# An antibody Fv against a bacterial DNA repair methyltransferase

The starting design is an antibody Fv that sits across a largely helical face of a bacterial methylated-DNA--[protein]-cysteine S-methyltransferase. Nothing here has been assayed: the structures and all effects on binding are a model's predictions.

Target: MEIAPTLFQKRVYNFVRTIPKGKTMSYAQVAEAIGRPRAYRAVGNALNRNPYILEVPCHRVIRSDGSIGGFNSGTARKKTLLRAEGAI

Starting design: VH: QVQLVQSGAEVKKPGSSVKVSCKASGYRFSVTSISWVRQAPGQGLEYLGIIQIVFDDTNYNEKFKGRVTITADKSTSTAYMELSSLRSEDTAVYYCARVFYSALEGDGAEDVWGQGTMVTVSS VL: DVVMTQSPLSLPVTLGQPASISCRSSQSVPEKFGVTQLYWFQQRPGQSPRRLIYEVSNRDSGVPDRFSGSGSGTDFTLKISRVEAEDVGVYYCMQAEFFPPTFGQGTKLEIK

The predicted pose of the binder on its target:
């Protein structure tokens, strides 16, 4: 039996899919955009658990200081994706 | 309270342009999107386009590409829609609407609508 | 563009009786990331549209529980279990998975 994503996870994923190629947002900006401005750590956790990697571009969410942050497939892969998109 | 207030009705001649404003209040404008939808008299709803404000990123219905321009001014929390080369079939009520992705206050669709702006195109 | 076809287009209903509005899409509206982007709006006479149902079946805040939505794929339904006088207006479905978002033609609900 598969566990369906929580309502919070669904909101994070559906919002993050709207971030255009070549653009990024911080975890805090994502949290604010979904109406949960204090939930930036939970945004990070939801993105780390993202089962929709090719369809939800979680690599476009980075730390507010511009550093890459984590990625469930490793930070080197995240950097590669961002560079290919022109975001960094 | 969340509110979108649009500019007043306009009467325009064919070939001219109209610019409708949409002033947002009661929420953080920059983290949302504003879409524009029109309704010709006695007819249904037709989508014109959307701006994702934080990125200044627009997407337009191909039917209106080249004639519609959507912009936003973060400092005044105001979105604008400009439609050029007006024809009589552009006569409609034009609505702005907020697109907000909040799980607990709604989803990523038009959850708050402006009051509408009647644009009449006649000679 | 995805074509959304509503039926009926005119829906006269006796007060207190149920009503059902069908919305069919020309392409499947898939579930992605736990969400199907299918919405219902109500437009009362002389007013702006108001969102009623989001993501197929979730009632917006302040929408009475007599309204329910269901469906998947290409077939979606809005039901009103017991029509009241304030339900008069035009109802639109909308898909937002494929750009541009598209609306059905509208269903005018009237009390007969």
């Amino acid at each position: 039996m598969e566990i369906a994503p929580t309502l919070f996870q669904k909101r994070v994923y559906n919002f993050v899919r709207t971030i255009p190629k070549g653009k990024t947002m911080s975890y805090a900006q994502v949290a604010e955009a979904i109406g949960r401005p204090r939930a930036y750590r939970a945004v990070g956790n939801a993105l780390n658990r993202n089962p929709y990697i090719l369809e939800v571009p979680c690599h476009r969410v980075i730390r507010s200081d511009g550093s890459i942050g984590g990625f469930n497939s490793g930070t080197a892969r995240k950097k590669t994706l961002l560079r290919a998109e022109g975001a960094i | 309270q969340v509110q979108l207030v649009q500019s007043g009705a306009e009467v325009k001649k064919p070939g001219s342009s109209v610019k409708v404003s949409c002033k947002a209040s009661g929420y953080r404008f920059s983290v949302t999107s504003i879409s524009w939808v029109r309704q010709a008299p006695g007819q249904g709803l037709e989508y014109l386009g959307i701006i994702q404000i934080v990125f200044d990123d627009t997407n337009y219905n191909e039917k209106f590409k080249g004639r519609v321009t959507i912009t936003a001014d973060k400092s005044t929390s105001t979105a604008y829609m400009e439609l050029s080369s007006l024809r009589s079939e552009d006569t409609a009520v034009y609505y702005c609407a907020r697109v907000f992705y909040s799980a607990l206050e709604g989803d990523g669709a038009e959850d708050v609508w402006g009051q509408g702006t009647m644009v009449t195109v006649s000679s | 563009d995805v074509v959304m076809t509503q039926s009926p287009l005119s829906l006269p209903v006796t007060l207190g009786q149920p009503a059902s509005i069908s919305c069919r899409s020309s392409q499947s509206v898939p579930e992605k990331f736990g969400v199907t982007q299918l919405y219902w709006f109500q437009q009362r006479p002389g007013q702006s549209p108001r969102r009623l149902i989001y993501e197929v079946s979730n009632r917006d805040s302040g929408v009475p529980d007599r309204f329910s939505g269901s469906g998947s794929g290409t077939d979606f339904t809005l039901k009103i279990s017991r029509v009241e006088a304030e339900d008069v207006g035009v109802y639109y479905c909308m898909q937002a998975e494929f750009f541009p978002p598209t609306f059905g033609q509208g269903t005018k609900l009237e009390i007969k």

Numbering runs sequentially along each chain, not by an antibody scheme. Binder residues are labelled VH or VL, and unlabelled residues belong to the target.

CDR-H3 lies in the middle, with VH Tyr101 against Phe15 and Thr18. On one side, VH Arg28 pairs with Glu32, and VH Phe55 rests on the loop from Ile19 to Met25. On the other, VL Phe33 sits between the helix carrying Asn14 and the loop carrying Tyr52, while VL Glu55 and VL Glu97 form salt bridges with Arg11 and Arg17, respectively. Each step mutates the working design, meaning the best variant so far.

## CDR-H2 and the two CDR1 loops

Step 1 is VH Val54→Asp, at a valine that grazes Met25 and Gln29. As a result of this mutation, predicted affinity drops. The model finds no reliable placement for the variant, so there are no contacts to interpret, though a carboxylate may be a poor neighbour for methionine.

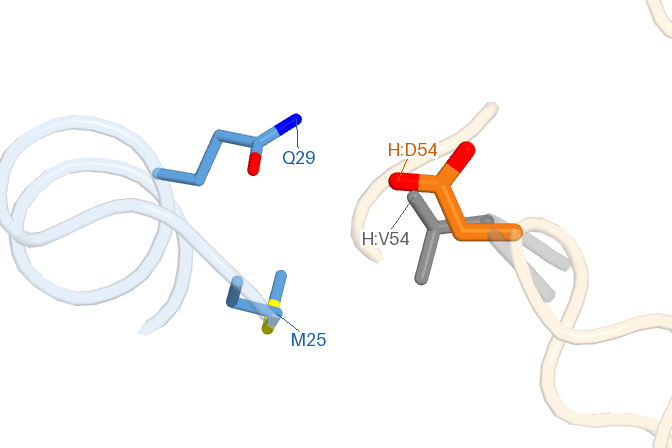
VH Val54→Asp beside Met25 and Gln29, with the old side chain gray, the new one orange and target residues blue. Only one of the repeated predictions is pictured each time, with dashes for its possible hydrogen bonds; some don't hold up in repeat predictions, and the text doesn't count them.

Step 2, VL Phe33→Lys, replaces a residue that lies against Asn14, Arg17, Tyr52, Glu55 and Val56 and hydrogen-bonds to Asn14 through its backbone. Modelled binding deteriorates sharply versus the working design. Again the pose is uncertain, but a flexible, charged chain presumably cannot replace a broad aromatic face.

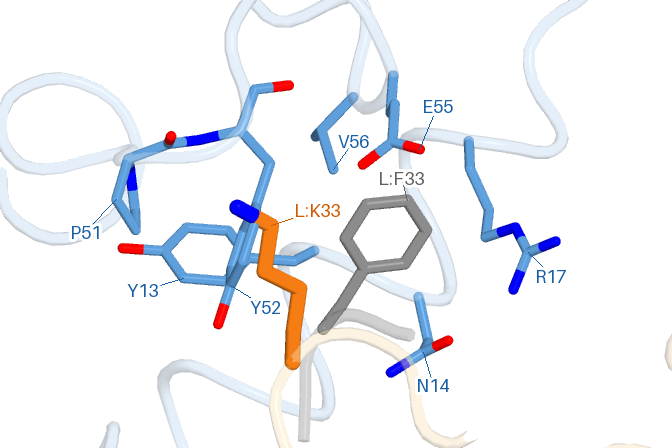
VL Phe33→Lys, laid onto the earlier design's pose, among Asn14, Arg17, Tyr52, Glu55 and Val56.

Step 3 is VH Val31→Ile + VL Val35→Leu, where the valines touch Ala33 and Asn14, respectively. Per the model, the pair probably enhances recognition of the target, and both join the working design. Each keeps its old partner, with VH Ile31 adding Glu32 and VL Leu35 adding Lys10, and the VL Lys32 backbone now bonds to Asn14. Slightly larger aliphatic groups seem to fill spare room, although their contributions cannot be separated.

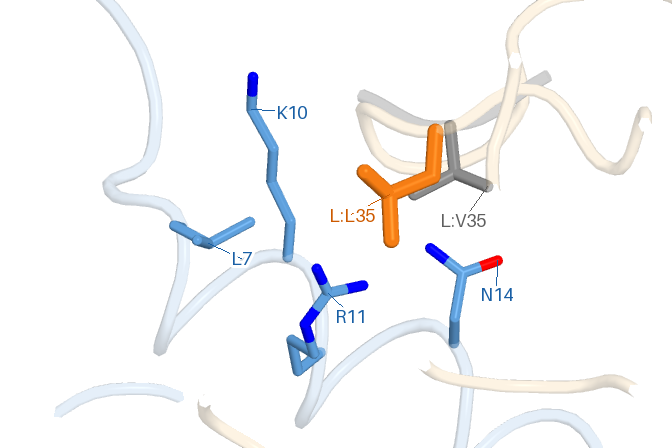
VL Val35→Leu near Leu7, Lys10, Arg11 and Asn14.

## Around Phe15 and Thr18

Step 4 is VH Tyr101→Val + VL Lys32→Tyr. The tyrosine being replaced covers Phe15 and Thr18, and the lysine makes that backbone bond to Asn14. With both mutations in place, predicted binding is weaker than for the working design. VL Tyr32 keeps the bond and reaches Arg17, but VH Val101 only brushes Ala33. VH Gln52 and VL Phe33 also lose hydrogen bonds, so removing the central ring may loosen its surroundings.

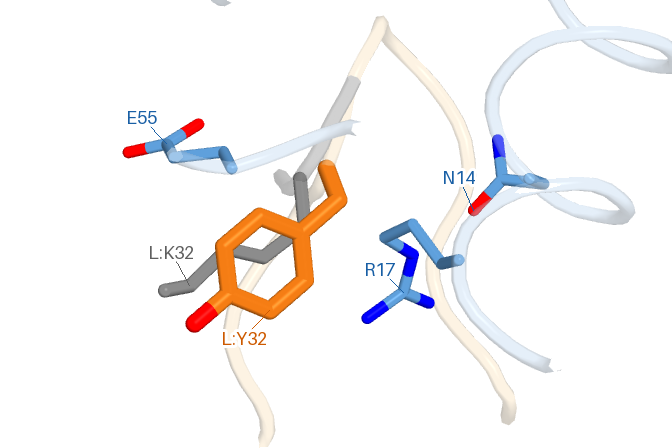
VL Lys32→Tyr with Asn14, Arg17 and Glu55.

Step 5, VH Arg28→Ile + VH Tyr101→Leu, changes the arginine paired with Glu32 and the same ring over Phe15 and Thr18. In this model, the pair appears to leave the Fv worse at binding. VH Ile28 still touches Glu32 but cannot form a salt bridge, and VH Leu101 finds no lasting partner. Either loss could account for the result.

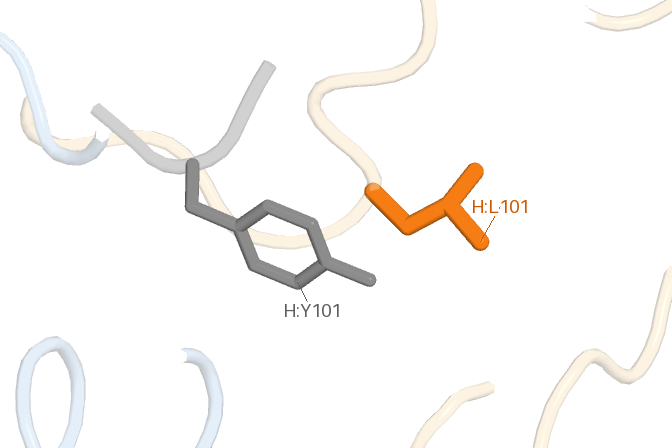
VH Tyr101→Leu, with the old binder laid onto the new pose and no target residue near enough to draw.

Step 6, VH Gln52→Thr, shortens a side chain that hydrogen-bonds to Thr18. The mutation costs predicted affinity. The threonine makes no consistent contact, and VH Asp57 comes away from Pro20. Threonine is polar too, but probably too short to span the gap.

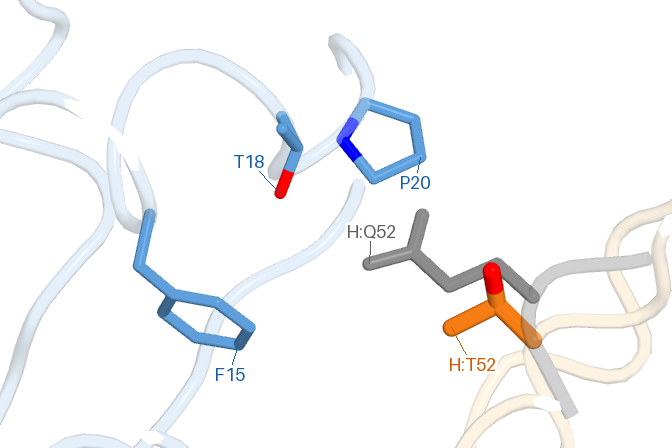
VH Gln52→Thr near Phe15, Thr18 and Pro20.

## The Arg36 and Pro20 loops

Step 7 is VH Leu104→Asp, at a leucine that by now only skims Arg36. Computed binding improves over the working design, and the aspartate is kept. It forms a salt bridge with Arg36, which likely suits a guanidinium group better than a glancing hydrophobic contact. Elsewhere, VH Tyr101 reaches Asn14 and VL Lys32 pairs with the target's Glu55, while the backbones of VL Lys32 and VL Phe33 release Asn14.

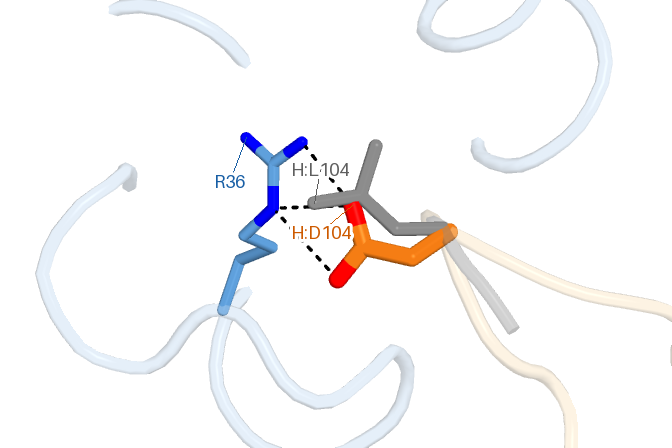
VH Leu104→Asp beside Arg36.

Step 8, VH Gln52→Leu, returns to the glutamine bonded to Thr18. The model suggests that this impairs recognition. Leucine leans on Pro20, but its side chain cannot hydrogen-bond. Taken with the threonine result, this implies that the position needs both reach and a polar tip.

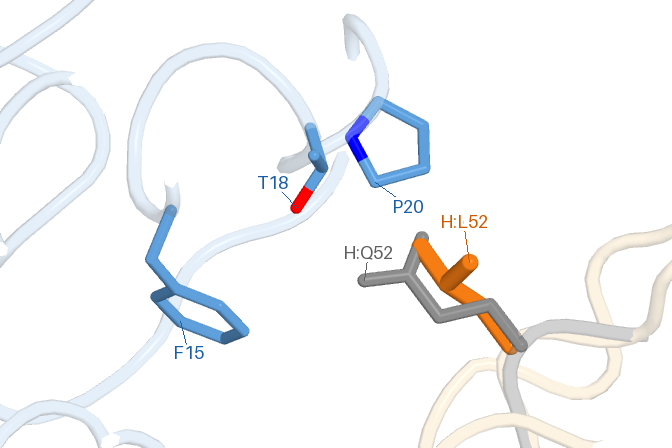
VH Gln52→Leu near Phe15, Thr18 and Pro20.

## CDR-H3 and VL along the Arg11 helix

Step 9 is VH Ser102→Thr + VL Phe33→His. The serine's backbone currently bonds to Arg11, and the phenylalanine contacts Tyr13, Asn14, Arg17, Tyr52, Glu55 and Val56. With these mutations, binding is expected to be much weaker than for the working design. Threonine keeps the backbone bond, and histidine gains one to Asn14 but no longer packs against it or Tyr13. VH Tyr101 leaves Asn14 and Thr18, and the VL Lys32 salt bridge opens. A smaller, more polar ring or added branching in CDR-H3 could be responsible.

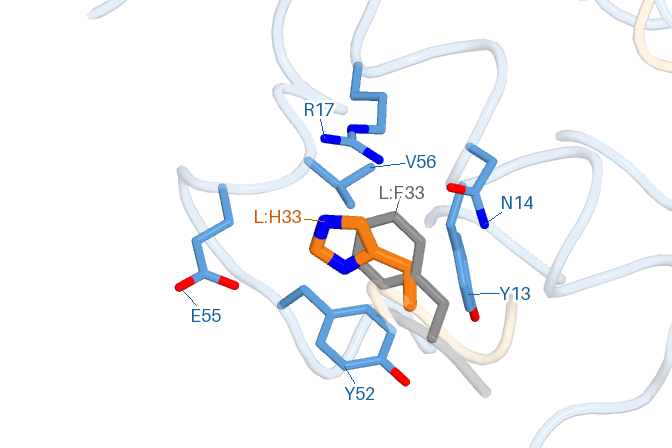
VL Phe33→His among Tyr13, Asn14, Arg17, Tyr52, Glu55 and Val56.

Step 10, VH Asp104→Glu + VL Glu55→Trp, alters the salt-bridge partners of Arg36 and Arg11, respectively. In the model, the Fv comes out worse at binding. Tryptophan lies against Leu7 and Arg11, and new hydrogen bonds appear nearby, but both mutated positions lose their bridges. VH Glu104 merely grazes Arg36 despite keeping the charge, which suggests that geometry matters as well.

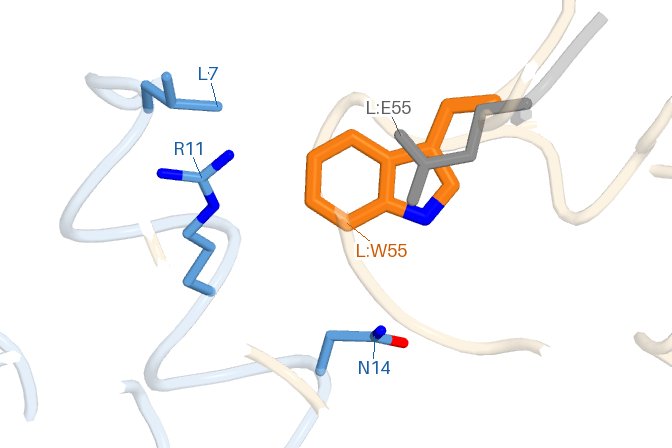
VL Glu55→Trp with Leu7, Arg11 and Asn14.

## CDR-H2 over Pro20 and Met25

Step 11 is VH Val54→Phe + VH Asp57→Met. The valine hardly reaches Met25, and the aspartate rests on Pro20. As a result of the pair, predicted affinity rises, and both are carried forward. VH Phe54 covers Met25 and Gln29, VH Met57 spans Pro20 and Lys23, and VH Gln52 shifts its bond to the Thr18 backbone. This patch appears to suit larger nonpolar groups, though neither mutation is tested alone.

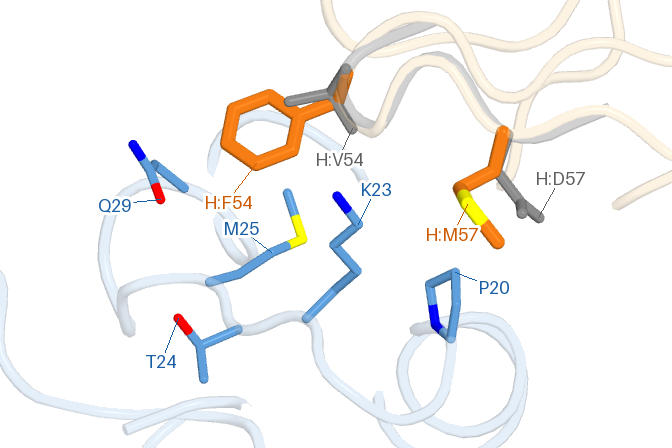
VH Val54→Phe + VH Asp57→Met with Pro20, Lys23, Thr24, Met25 and Gln29.

## Around Arg11, Asn14 and Ile34

Step 12 is VH Ser102→Thr + VL Gln37→Leu. The serine bonds to Arg11 through its backbone, and the glutamine sits at the fringe of Asn14 and Arg17. Modelled binding falls far below that of the working design. Threonine again keeps the bond, but leucine makes no stable contact, VH Tyr101 leaves Asn14, and VH Asp107 loses a salt bridge to Arg11. The threonine, shared with step 9, may distort CDR-H3, but it has a companion mutation both times.

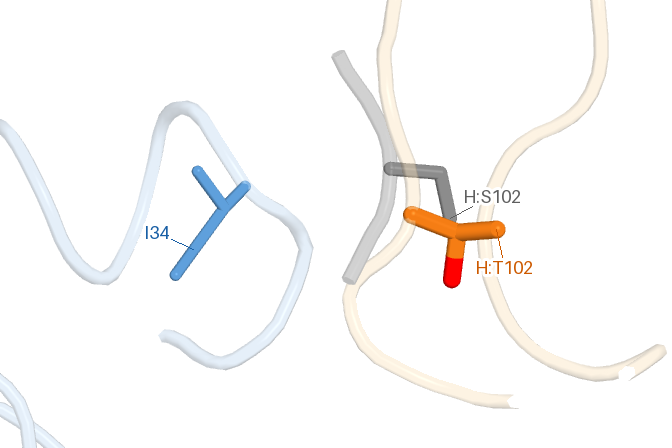
VH Ser102→Thr beside Ile34.

Step 13, VH Tyr101→Leu + VL Phe33→Tyr, changes the ring on Asn14, Phe15 and Thr18 and the ring between that helix and the Tyr52 loop. Per the model, recognition probably suffers severely. Leucine makes only glancing contacts, while the new tyrosine keeps the phenylalanine's partners except Asn14. Losing the VH ring fits steps 4 and 5, though the added hydroxyl in VL may also cost something.

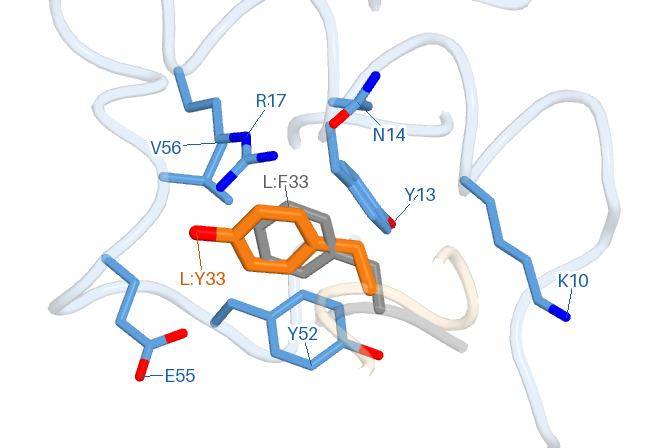
VL Phe33→Tyr among Tyr13, Asn14, Arg17, Tyr52, Glu55 and Val56.

Step 14 is VH Ala103→Gly. The alanine nestles against Phe8, Ile34 and Arg36 and shares a main-chain hydrogen bond with Ile34. With glycine in place, computed binding is weaker than for the working design. The residue now just brushes Arg11, and VH Tyr101 slips off Asn14 and Thr18. The methyl group likely both fills space and steadies the loop.

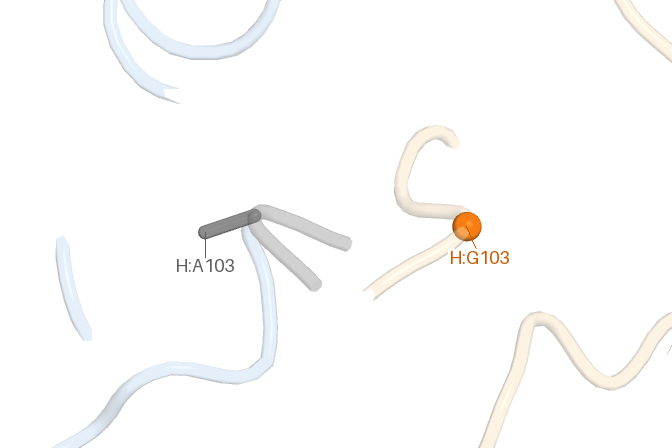
VH Ala103→Gly, with the old binder laid onto the new pose and no target residue within drawing distance.

Step 15, VH Asp107→Gly, removes a side chain that packs and forms a salt bridge with Arg11 and hydrogen-bonds to Asn14. In this model, the mutation appears to leave the Fv better at binding, and it is kept. Glycine scarcely contacts either residue, while VH Phe100 gains Gly35. The contacts do not readily explain the gain; perhaps the loop relaxes.

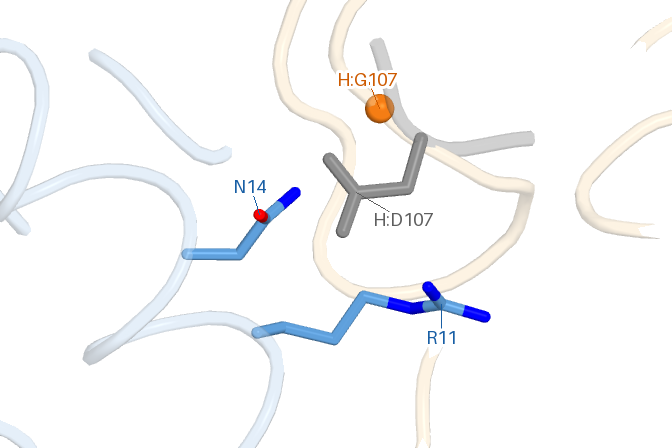
VH Asp107→Gly near Arg11 and Asn14.

Step 16 tries VH Ala103→Gly in this new background, where alanine touches Phe8, Arg11 and Ile34 and its backbone bonds to the latter two. Predicted affinity declines as a result, so alanine stays. Glycine retains only the Ile34 bond, and VL Lys32 loses its salt bridge. Since that bond survives this time, lost packing is the likelier common cause.

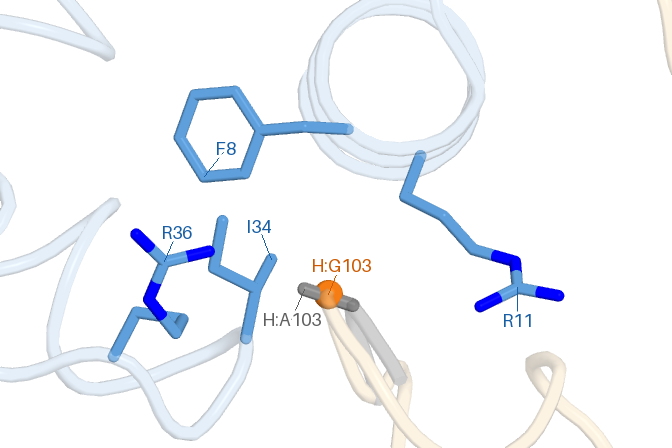
VH Ala103→Gly with Phe8, Arg11, Ile34 and Arg36.

## The whole interface

The best design of the series is that of step 15, predicted to bind far better than the start. It carries VH Val31→Ile + VH Val54→Phe + VH Asp57→Met + VH Leu104→Asp + VH Asp107→Gly + VL Val35→Leu.

Final design: VH: QVQLVQSGAEVKKPGSSVKVSCKASGYRFSITSISWVRQAPGQGLEYLGIIQIFFDMTNYNEKFKGRVTITADKSTSTAYMELSSLRSEDTAVYYCARVFYSADEGGGAEDVWGQGTMVTVSS VL: DVVMTQSPLSLPVTLGQPASISCRSSQSVPEKFGLTQLYWFQQRPGQSPRRLIYEVSNRDSGVPDRFSGSGSGTDFTLKISRVEAEDVGVYYCMQAEFFPPTFGQGTKLEIK

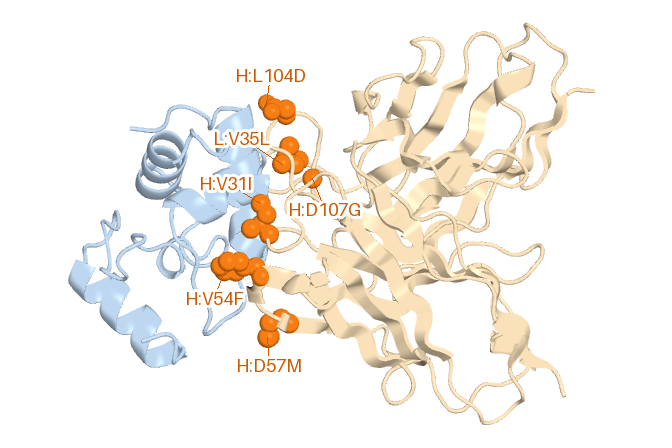
The final complex, with the target pale blue, the binder pale orange and side chains that differ from the start as orange spheres.

The predictions favor aromatic rings along the Asn14 helix: phenylalanine at VL 33 and, judging only from paired mutations, tyrosine at VH 101. Around these they favor fuller nonpolar packing, with VH Phe54 and VH Met57 joining VH Phe55 on the Pro20 to Met25 loop, VH Ile31 at Glu32 and Ala33, and VL Leu35 at Lys10 and Asn14. Single mutations support a long polar side chain at VH 52 for Thr18, alanine at VH 103, aspartate at VH 104 for Arg36, and glycine at VH 107. Salt bridges from VH Arg28, VL Lys32, VL Glu55 and VL Glu97 complete the modelled interface, although their individual worth is untested, and step 15 shows that a bridge can be dispensable.

The predictions argue against lysine at VL 33, aspartate at VH 54, a short or nonpolar residue at VH 52, and glycine at VH 103. With less certainty about the cause, they also disfavor more polar rings at VL 33, aliphatic residues at VH 101, and threonine at VH 102.